Fitting a nanobody to a RelE/ParE family toxin

How does a binder grip a surface that is partly greasy and partly polar? The target here, a type II toxin-antitoxin system RelE/ParE family toxin from Actinomycetes, presents helices beside a stretch of strand, with nonpolar side chains, backbone groups and charges close together. Covering the first releases ordered water, but covering the others is costly unless they find new partners. Every structure and binding effect below is computed, and none is measured.

The target sequence: MRDYQTVLTAAALRSLRSVPPRVAEPLVAFIFGSLADAPRRRGKPLQRELEGRWSARRGDYRIVYRLDEDTKTMCLLKIDHRADMYRPR

The starting nanobody, 119 residues long: EVQLLESGGGLVQPGGSLRLSCAASGRTSSITNMAWFRQAPGKERELVSEIVLGGITNYADSVKGRFTISRDNSKNTLYLQMNSLKPEDTAVYYCNAVAIIDEVTYRYWGQGTLVTVSS

Structure prediction before any mutation:
């Protein structure tokens, strides 16, 4: 059994639904599989205003999450596409 | 507040089937994940299966191909279809829901329903 239960925020769920279906399937498999198995090894801790959060990359997507050791949950906060990381155009 | 009520447990022979139900009530619109956990005597509670709003599912390796999780959003009810049951599936099965409100995670548990698989 995996160490962490994967849970989603509403924002993360909306992000995932906007991902093209062909990309979403393998991304979900990574999130619920390899990432949930070893979120500290597969990801990097974030710093500054994002301290306490983690980031993992799969293809062109960045997955931002937090780990709660008391409840053993990996809470997905958002999923960003690299091209959409800049707000200004 | 979310309340969870499990039903459908019982005694079944090896190779048999059961279907568990979990009715959710209260502030169910904030639920993002639902899951089934189980706890056998003398063991830690373990995740059996989970489903997120939108239909993404995950299963423990020990139950893959035998158990199917599903959710009826119109009835706010979670199901676990358990086929090809084995004595090692004997446990109390707990319904779990996760709600996220203003970026705070809340976890809710049912009282559990006993499944006994015995000859």
């Amino acid at each position: 059994m995996r160490d962490y239960q994967t849970v989603l925020t509403a924002a993360a769920l909306r992000s995932l639904r906007s991902v093209p279906p062909r990309v979403a399937e393998p991304l979900v498999a990574f999130i619920f599989g390899s990432l949930a198995d070893a979120p500290r090894r597969r990801g990097k801790p974030l710093q500054r205003e994002l301290e306490g959060r983690w980031s993992a990359r799969r293809g062109d997507y960045r997955i931002v999450y937090r780990l709660d050791e008391d409840t053993k949950t990996m809470c997905l906060l958002k999923i960003d596409h690299r091209a959409d990381m800049y707000r200004p155009r | 507040e979310v309340q969870l009520l499990e039903s459908g447990g019982g005694l079944v022979q090896p190779g048999g089937s059961l279907r568990l139900s979990c009715a959710a009530s209260g502030r169910t619109s904030s639920i993002t994940n639902m899951a089934w956990f189980r706890q056998a005597p003398g063991k830690e509670r373990e995740l059996v299966s989970e489903i997120v709003l939108g239909g993404i599912t995950n299963y423990a390796d020990s139950v893959k191909g035998r158990f199917t999780i599903s959710r009826d959003n119109s009835k706010n009810t979670l199901y676990l279809q358990m086929n090809s049951l084995k004595p090692e599936d004997t446990a109390v099965y707990y319904c779990n829901a996760v709600a996220i409100i203003d970026e705070v995670t809340y976890r809710y548990w049912g009282q559990g329903t006993l499944v006994t698989v015995s000859s």

Numbering runs sequentially along each chain, not by an antibody scheme. Substitutions are always in the binder, whose loops CDR1, CDR2 and CDR3 make most of the contacts. Each design is compared with the current lead, initially the starting nanobody.

1. Are Thr32→Val and Val98→Phe likely to reinforce the interaction? No, they likely undermine it. In the lead, Thr32 in CDR1 grazes the target's Leu8, and Val98 in CDR3 rests on the target's Val7. The new design has no reliable placement. A phenyl ring may be too bulky beside the strand, though the lost threonine hydroxyl could also matter.

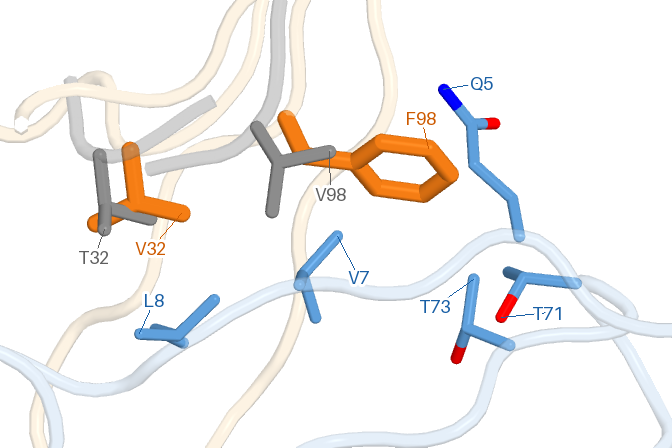
Val98→Phe and Thr32→Val near the target's Val7 and Leu8, with old side chains gray, new ones orange and target residues blue. Each close-up shows one of several predicted models, with close polar atoms joined by dashes; the discussion ignores those that don't recur across predictions.

2. Do Gly54→Phe and Thr105→Ile hurt or help predicted binding? They help greatly, and this becomes the current lead. Gly54 in CDR2 only brushes the target's Arg17, whereas phenylalanine covers its helical Ala24 and Val28. In CDR3, position 105 trades a hydrogen bond to the target's Arg66 for packing against Val7, Leu8 and Thr9. Burying nonpolar surface at both spots plausibly explains the gain, but the binder also shifts, so neither substitution can claim it alone.

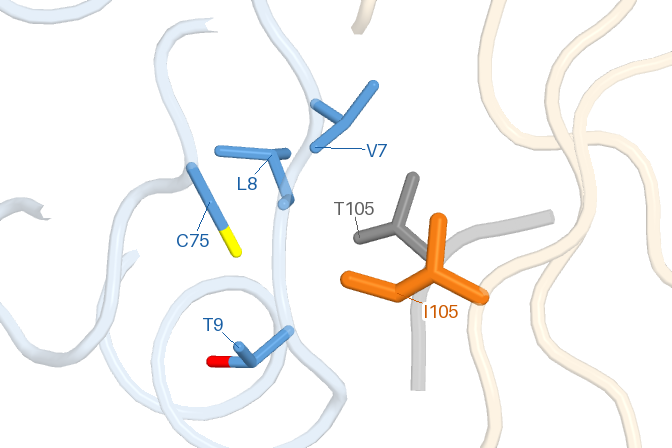
Thr105→Ile by the target's Val7, Leu8 and Thr9, with the old binder overlaid on the new pose.

3. How do Glu103→Asp and Arg107→Ala affect modelled recognition of the target? Recognition suffers badly. Glu103 in CDR3 forms a salt bridge with the target's Arg14, while aspartate, one carbon shorter, merely skims Arg14 and Ala10. Nearby, Arg107 lies against the target's Thr73, and alanine keeps no steady contact. Both replacements seem to lack the reach.

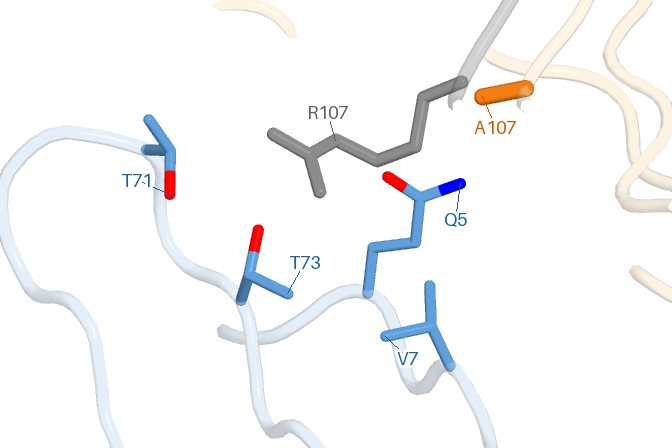
Arg107→Ala near the target's Gln5, Val7 and Thr73.

4. Do Ile100→Pro and Arg107→Ile improve or worsen predicted binding? They improve it, and both join the current lead. Ile100's packing on the target's Thr9 and Ala10 gives way to light contact from Leu8 to Leu13, and Ile107 only brushes the target's Gln5, Val7 and Thr73. These looser contacts do not explain the gain. Proline may stiffen CDR3, and elsewhere the binder's Thr32 and Asn33 now meet the target's Leu13 and Phe32, respectively.

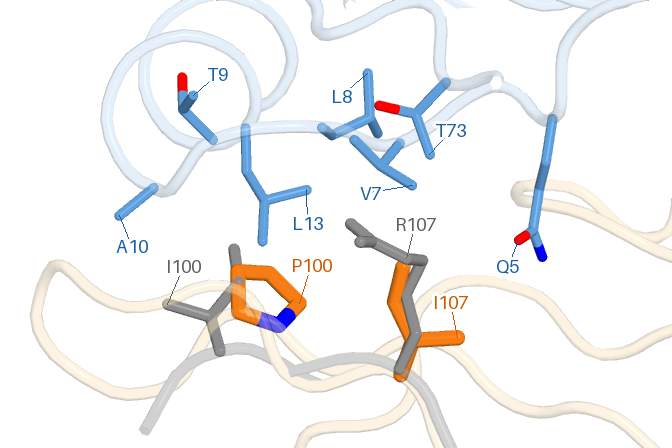
Ile100→Pro and Arg107→Ile along the target's Val7, Thr9, Ala10 and Thr73.

5. What do Ile56→Leu and Asn58→Ile do to expected affinity? They lower it sharply. Leucine keeps this CDR2 position against the target's Val28 and Ala29. Asn58, however, hydrogen-bonds to the backbone of the target's Phe32, and isoleucine can only lean on that residue. Leaving a backbone group without its partner is the likelier cost.

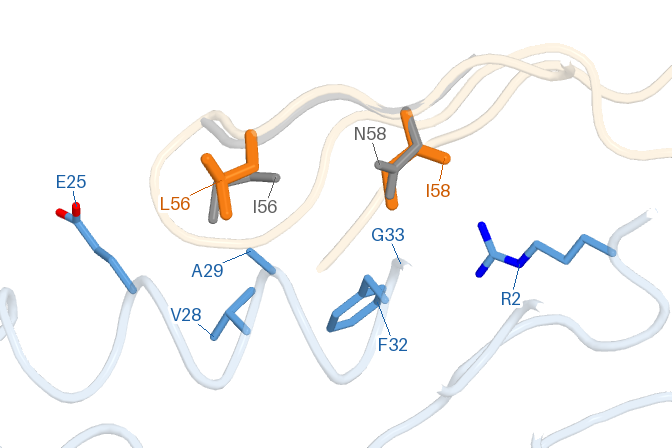
Ile56→Leu and Asn58→Ile beside the target's Val28, Ala29 and Phe32.

6. Is the interaction likely to be reinforced by Phe54→His and Asn96→Arg? No, it is likely much weakened. Phe54 spreads over the target's Pro21, Ala24, Glu25 and Val28, and Asn96 in CDR3 hydrogen-bonds to the target's Gln5. With both replaced, no convincing complex emerges. Histidine may be too polar for the helix face, or arginine too long for asparagine's place.

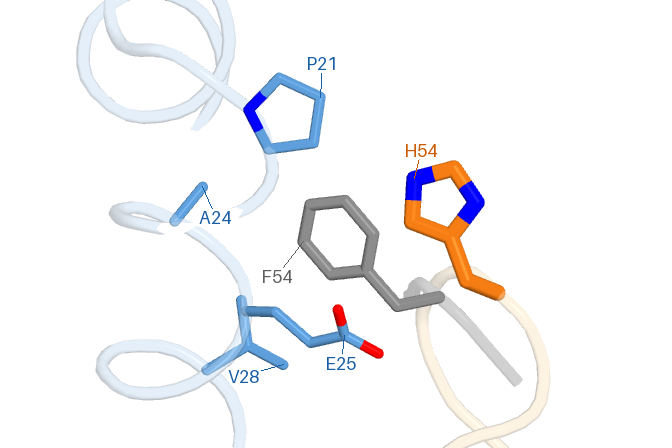
Phe54→His overlaid on the earlier pose, by the target's Pro21, Ala24, Glu25 and Val28.

7. Are Asn96→Val and Ile105→Tyr predicted to hurt or help binding? They hurt considerably. Valine cannot hydrogen-bond through its side chain and hardly reaches the target's Gln5. Tyrosine at 105 keeps the target's Val7 but exchanges Thr9 for Cys75. The missing hydrogen bond, the displaced packing or both could be responsible.

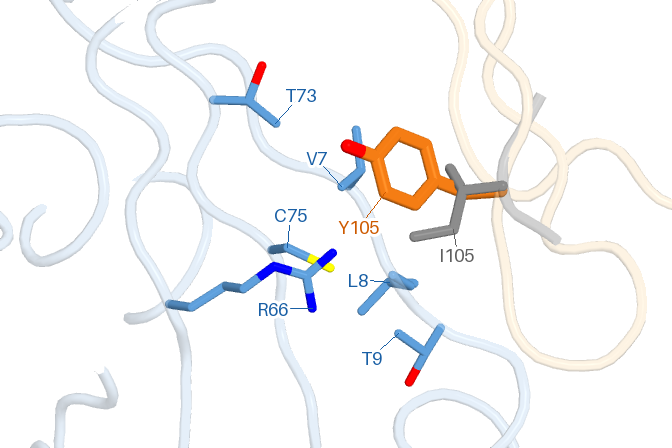
Ile105→Tyr among the target's Val7, Thr9 and Cys75.

8. What happens to predicted recognition with Asn58→Asp and Glu103→Ile? It suffers severely. The lead's hydrogen bond to the target's Phe32 backbone and its salt bridge to Arg14 both depend on these positions, and the variant cannot be placed with confidence. Aspartate has asparagine's shape but lacks its hydrogen bond donor, while isoleucine has no charge to offer an arginine. Either could account for the result.

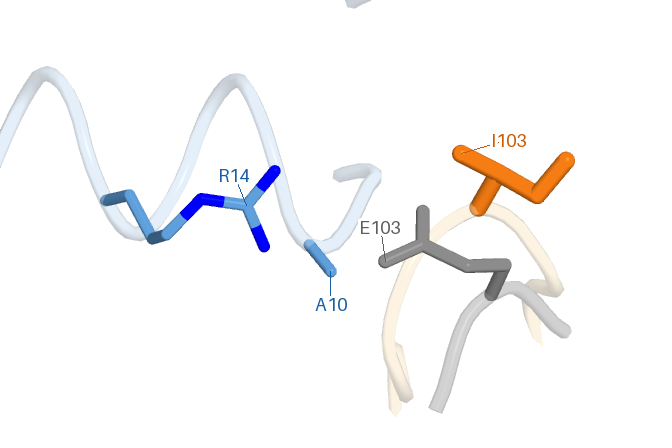
Glu103→Ile overlaid on the earlier pose, near the target's Ala10 and Arg14.

9. Should we expect Val52→Ile and Phe54→Leu to improve or worsen binding? To worsen it, and by a lot. Val52 in CDR2 sits against the target's Phe32, with the binder's Phe54 on the nearby helix face. Both replacements are nonpolar, yet the binding geometry becomes uncertain. Shape may be the issue, since isoleucine adds bulk and leucine lacks a broad, flat ring.

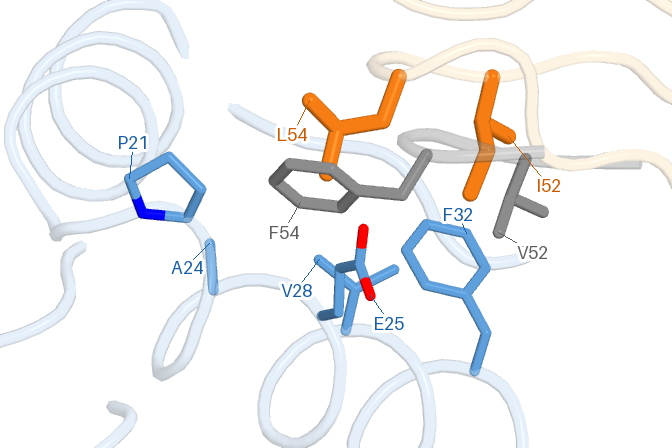
Phe54→Leu and Val52→Ile near the target's Ala24, Val28 and Phe32.

10. What do Glu50→Leu and Ile107→Arg do to predicted affinity? They lower it steeply. Leucine cannot keep the salt bridge from Glu50 in CDR2 to the target's Arg2, and arginine replaces a light nonpolar touch on the strands. The design finds no dependable pose. Earlier leads accommodate Arg107, which puts more suspicion on the lost acid.

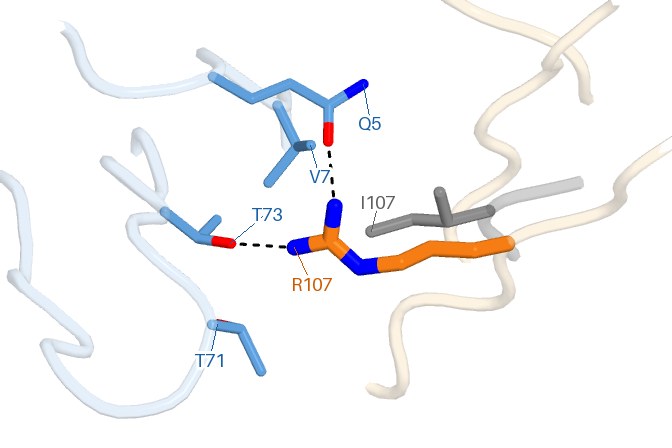
Ile107→Arg near the target's Gln5, Val7 and Thr73.

11. Are Glu50→Tyr and Val98→His likely to strengthen the interaction? No, they likely undermine it severely. Tyr50 lies against the target's Gln5, Thr6 and Phe32 and hydrogen-bonds to Thr6, while His98 still meets the target's Val7. But the Arg2 salt bridge is gone, the binder shifts, and its Leu53 leaves the target's Val28. The new contacts apparently cannot make up for those they displace.

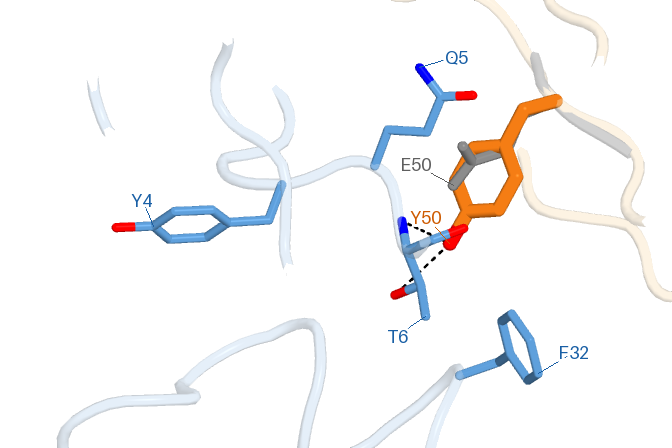
Glu50→Tyr by the target's Gln5, Thr6 and Phe32, with the old binder overlaid on the new pose.

12. Do Glu50→Lys and Val98→Gly hurt or help modelled binding? They hurt a great deal. Lysine brings a positive charge to the position that pairs with the target's Arg2, and glycine removes the side chain resting on the target's Val7. No trustworthy arrangement results. Repulsion and lost packing are both plausible causes.

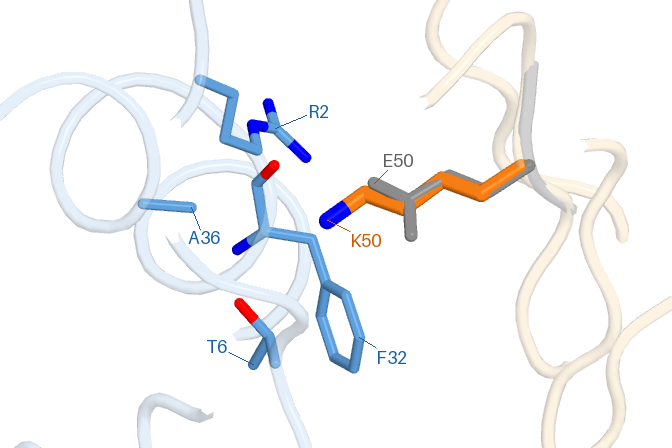
Glu50→Lys overlaid on the earlier pose, near the target's Arg2, Thr6 and Phe32.

13. How is recognition expected to respond to Ile105→Leu and Ile107→Leu? It suffers heavily. Position 107 keeps the same faint contacts, while Leu105, like tyrosine before it, holds the target's Val7 but swaps Thr9 for Cys75. That is a small change for so large a drop. Isoleucine branches closer to the backbone, which may suit both this strand surface and the shape of CDR3.

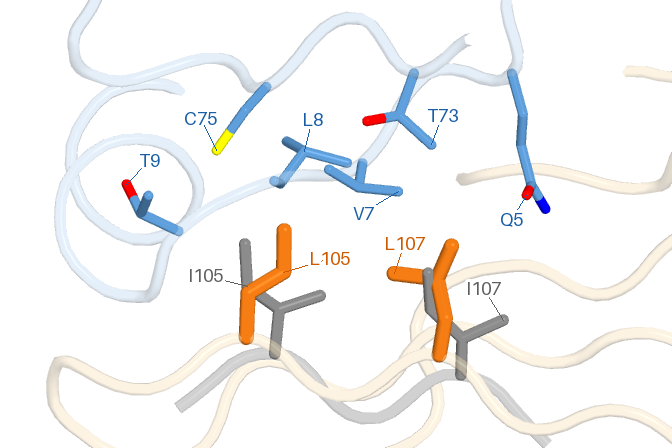
Ile105→Leu and Ile107→Leu along the target's Val7, Thr9, Thr73 and Cys75.

14. Do Val52→Ala and Leu53→Arg improve or worsen predicted binding? They worsen it greatly. These CDR2 neighbours rest on the target's Phe32 and Val28, respectively, and without them the binder's position is unresolved. Alanine probably leaves a gap, while arginine would bring a charge into greasy surroundings.

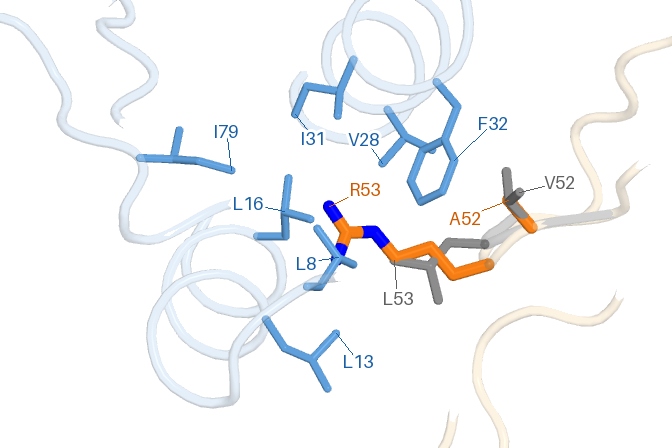
Leu53→Arg and Val52→Ala overlaid on the earlier pose, by the target's Leu13, Val28 and Phe32.

15. What do Asn33→Gln and Leu53→Met do to computed affinity? They raise it, making this the current lead. Asn33 in CDR1 hydrogen-bonds to the target's Thr6 backbone and touches Phe32. The longer glutamine keeps both contacts and also bonds to the Leu8 backbone. Where Leu53 packs against the target's Val28, flexible methionine reaches Leu8, Leu13 and Leu16 as well. Each seems to extend its reach with the same kind of chemistry, though their contributions cannot be separated.

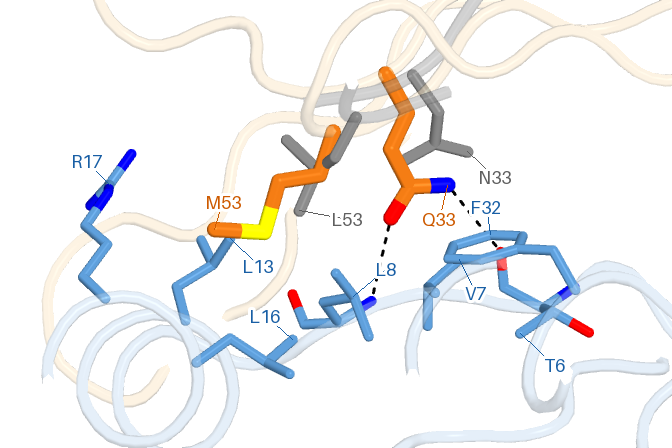
Leu53→Met and Asn33→Gln by the target's Thr6, Leu8, Leu13 and Leu16.

16. Is the interaction likely to be reinforced by Ile56→Met and Asn96→His? No, it is likely far weaker. Methionine retains the target's Glu25 and Val28 and adds Ala29, while histidine still hydrogen-bonds to the target's Gln5. The contacts offer no explanation, and preserving that hydrogen bond is evidently no guarantee.

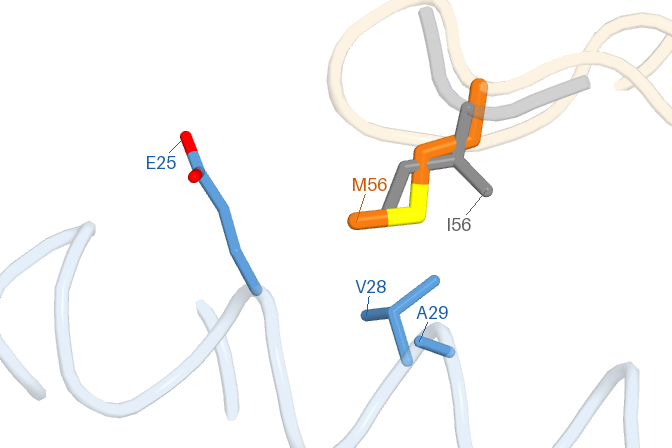
Ile56→Met against the target's Glu25, Val28 and Ala29.

17. Are Gln33→Trp and Ile105→Thr expected to hurt or help binding? They hurt substantially. Tryptophan lacks the amide that bonds to the target's Thr6 and Leu8 backbone, and threonine offers less nonpolar surface to Val7 and Thr9. The complex has no well-defined pose. Since the starting nanobody accommodates Thr105, the bulky ring is the stronger suspect.

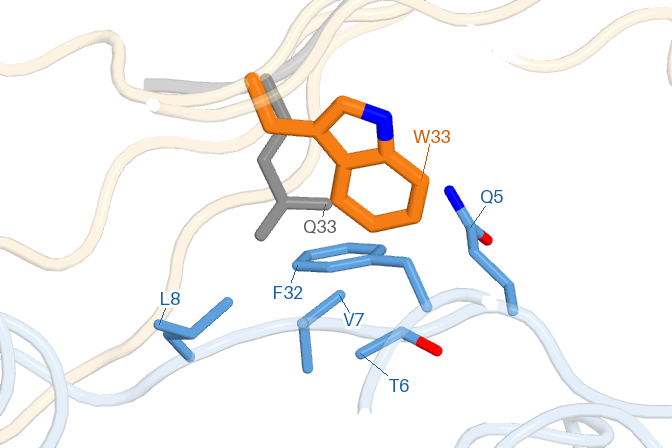
Gln33→Trp near the target's Thr6, Leu8 and Phe32.

The best design overall is number 15, which carries Asn33→Gln, Leu53→Met, Gly54→Phe, Ile100→Pro, Thr105→Ile and Arg107→Ile. It is predicted to bind far better than the start, with a confidently modelled interface.

Its sequence: EVQLLESGGGLVQPGGSLRLSCAASGRTSSITQMAWFRQAPGKERELVSEIVMFGITNYADSVKGRFTISRDNSKNTLYLQMNSLKPEDTAVYYCNAVAPIDEVIYIYWGQGTLVTVSS

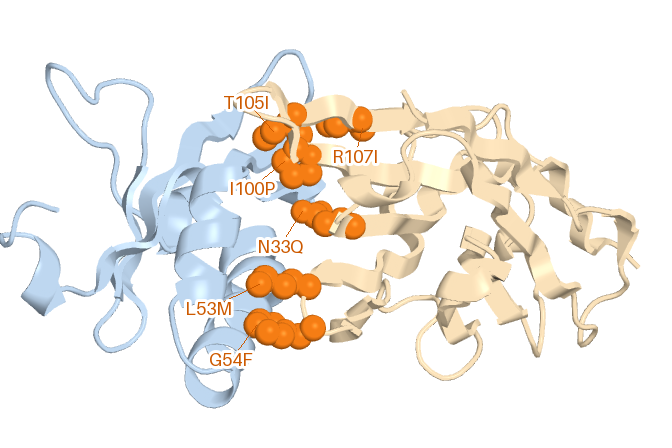
The final complex, with the target pale blue, the binder pale orange and side chains that differ from the start as orange spheres.

So what does this target want? On its helices, the predictions favor nonpolar side chains from the binder: flexible Met53 among the target's leucines, aromatic Phe54 and branched Ile56 around its Val28, and compact Val52 on its Phe32. Along the target's Val7 and Thr9, they favor Val98, Pro100 and Ile105.

The polar groups call for matched partners. The binder's Gln33 serves the target's Thr6 and Leu8 backbone, Asn58 its Phe32 backbone, Asn96 its Gln5, and Glu50 its Arg2. Glu103 also looks worth keeping, although its salt bridge is not among the final design's main contacts.

Because substitutions come in pairs, these preferences are inferences. Still, the predictions argue against removing those amides and acids, putting rings at binder positions 33, 98 or 105, placing a charge at 53, or assuming that leucine can stand in for isoleucine.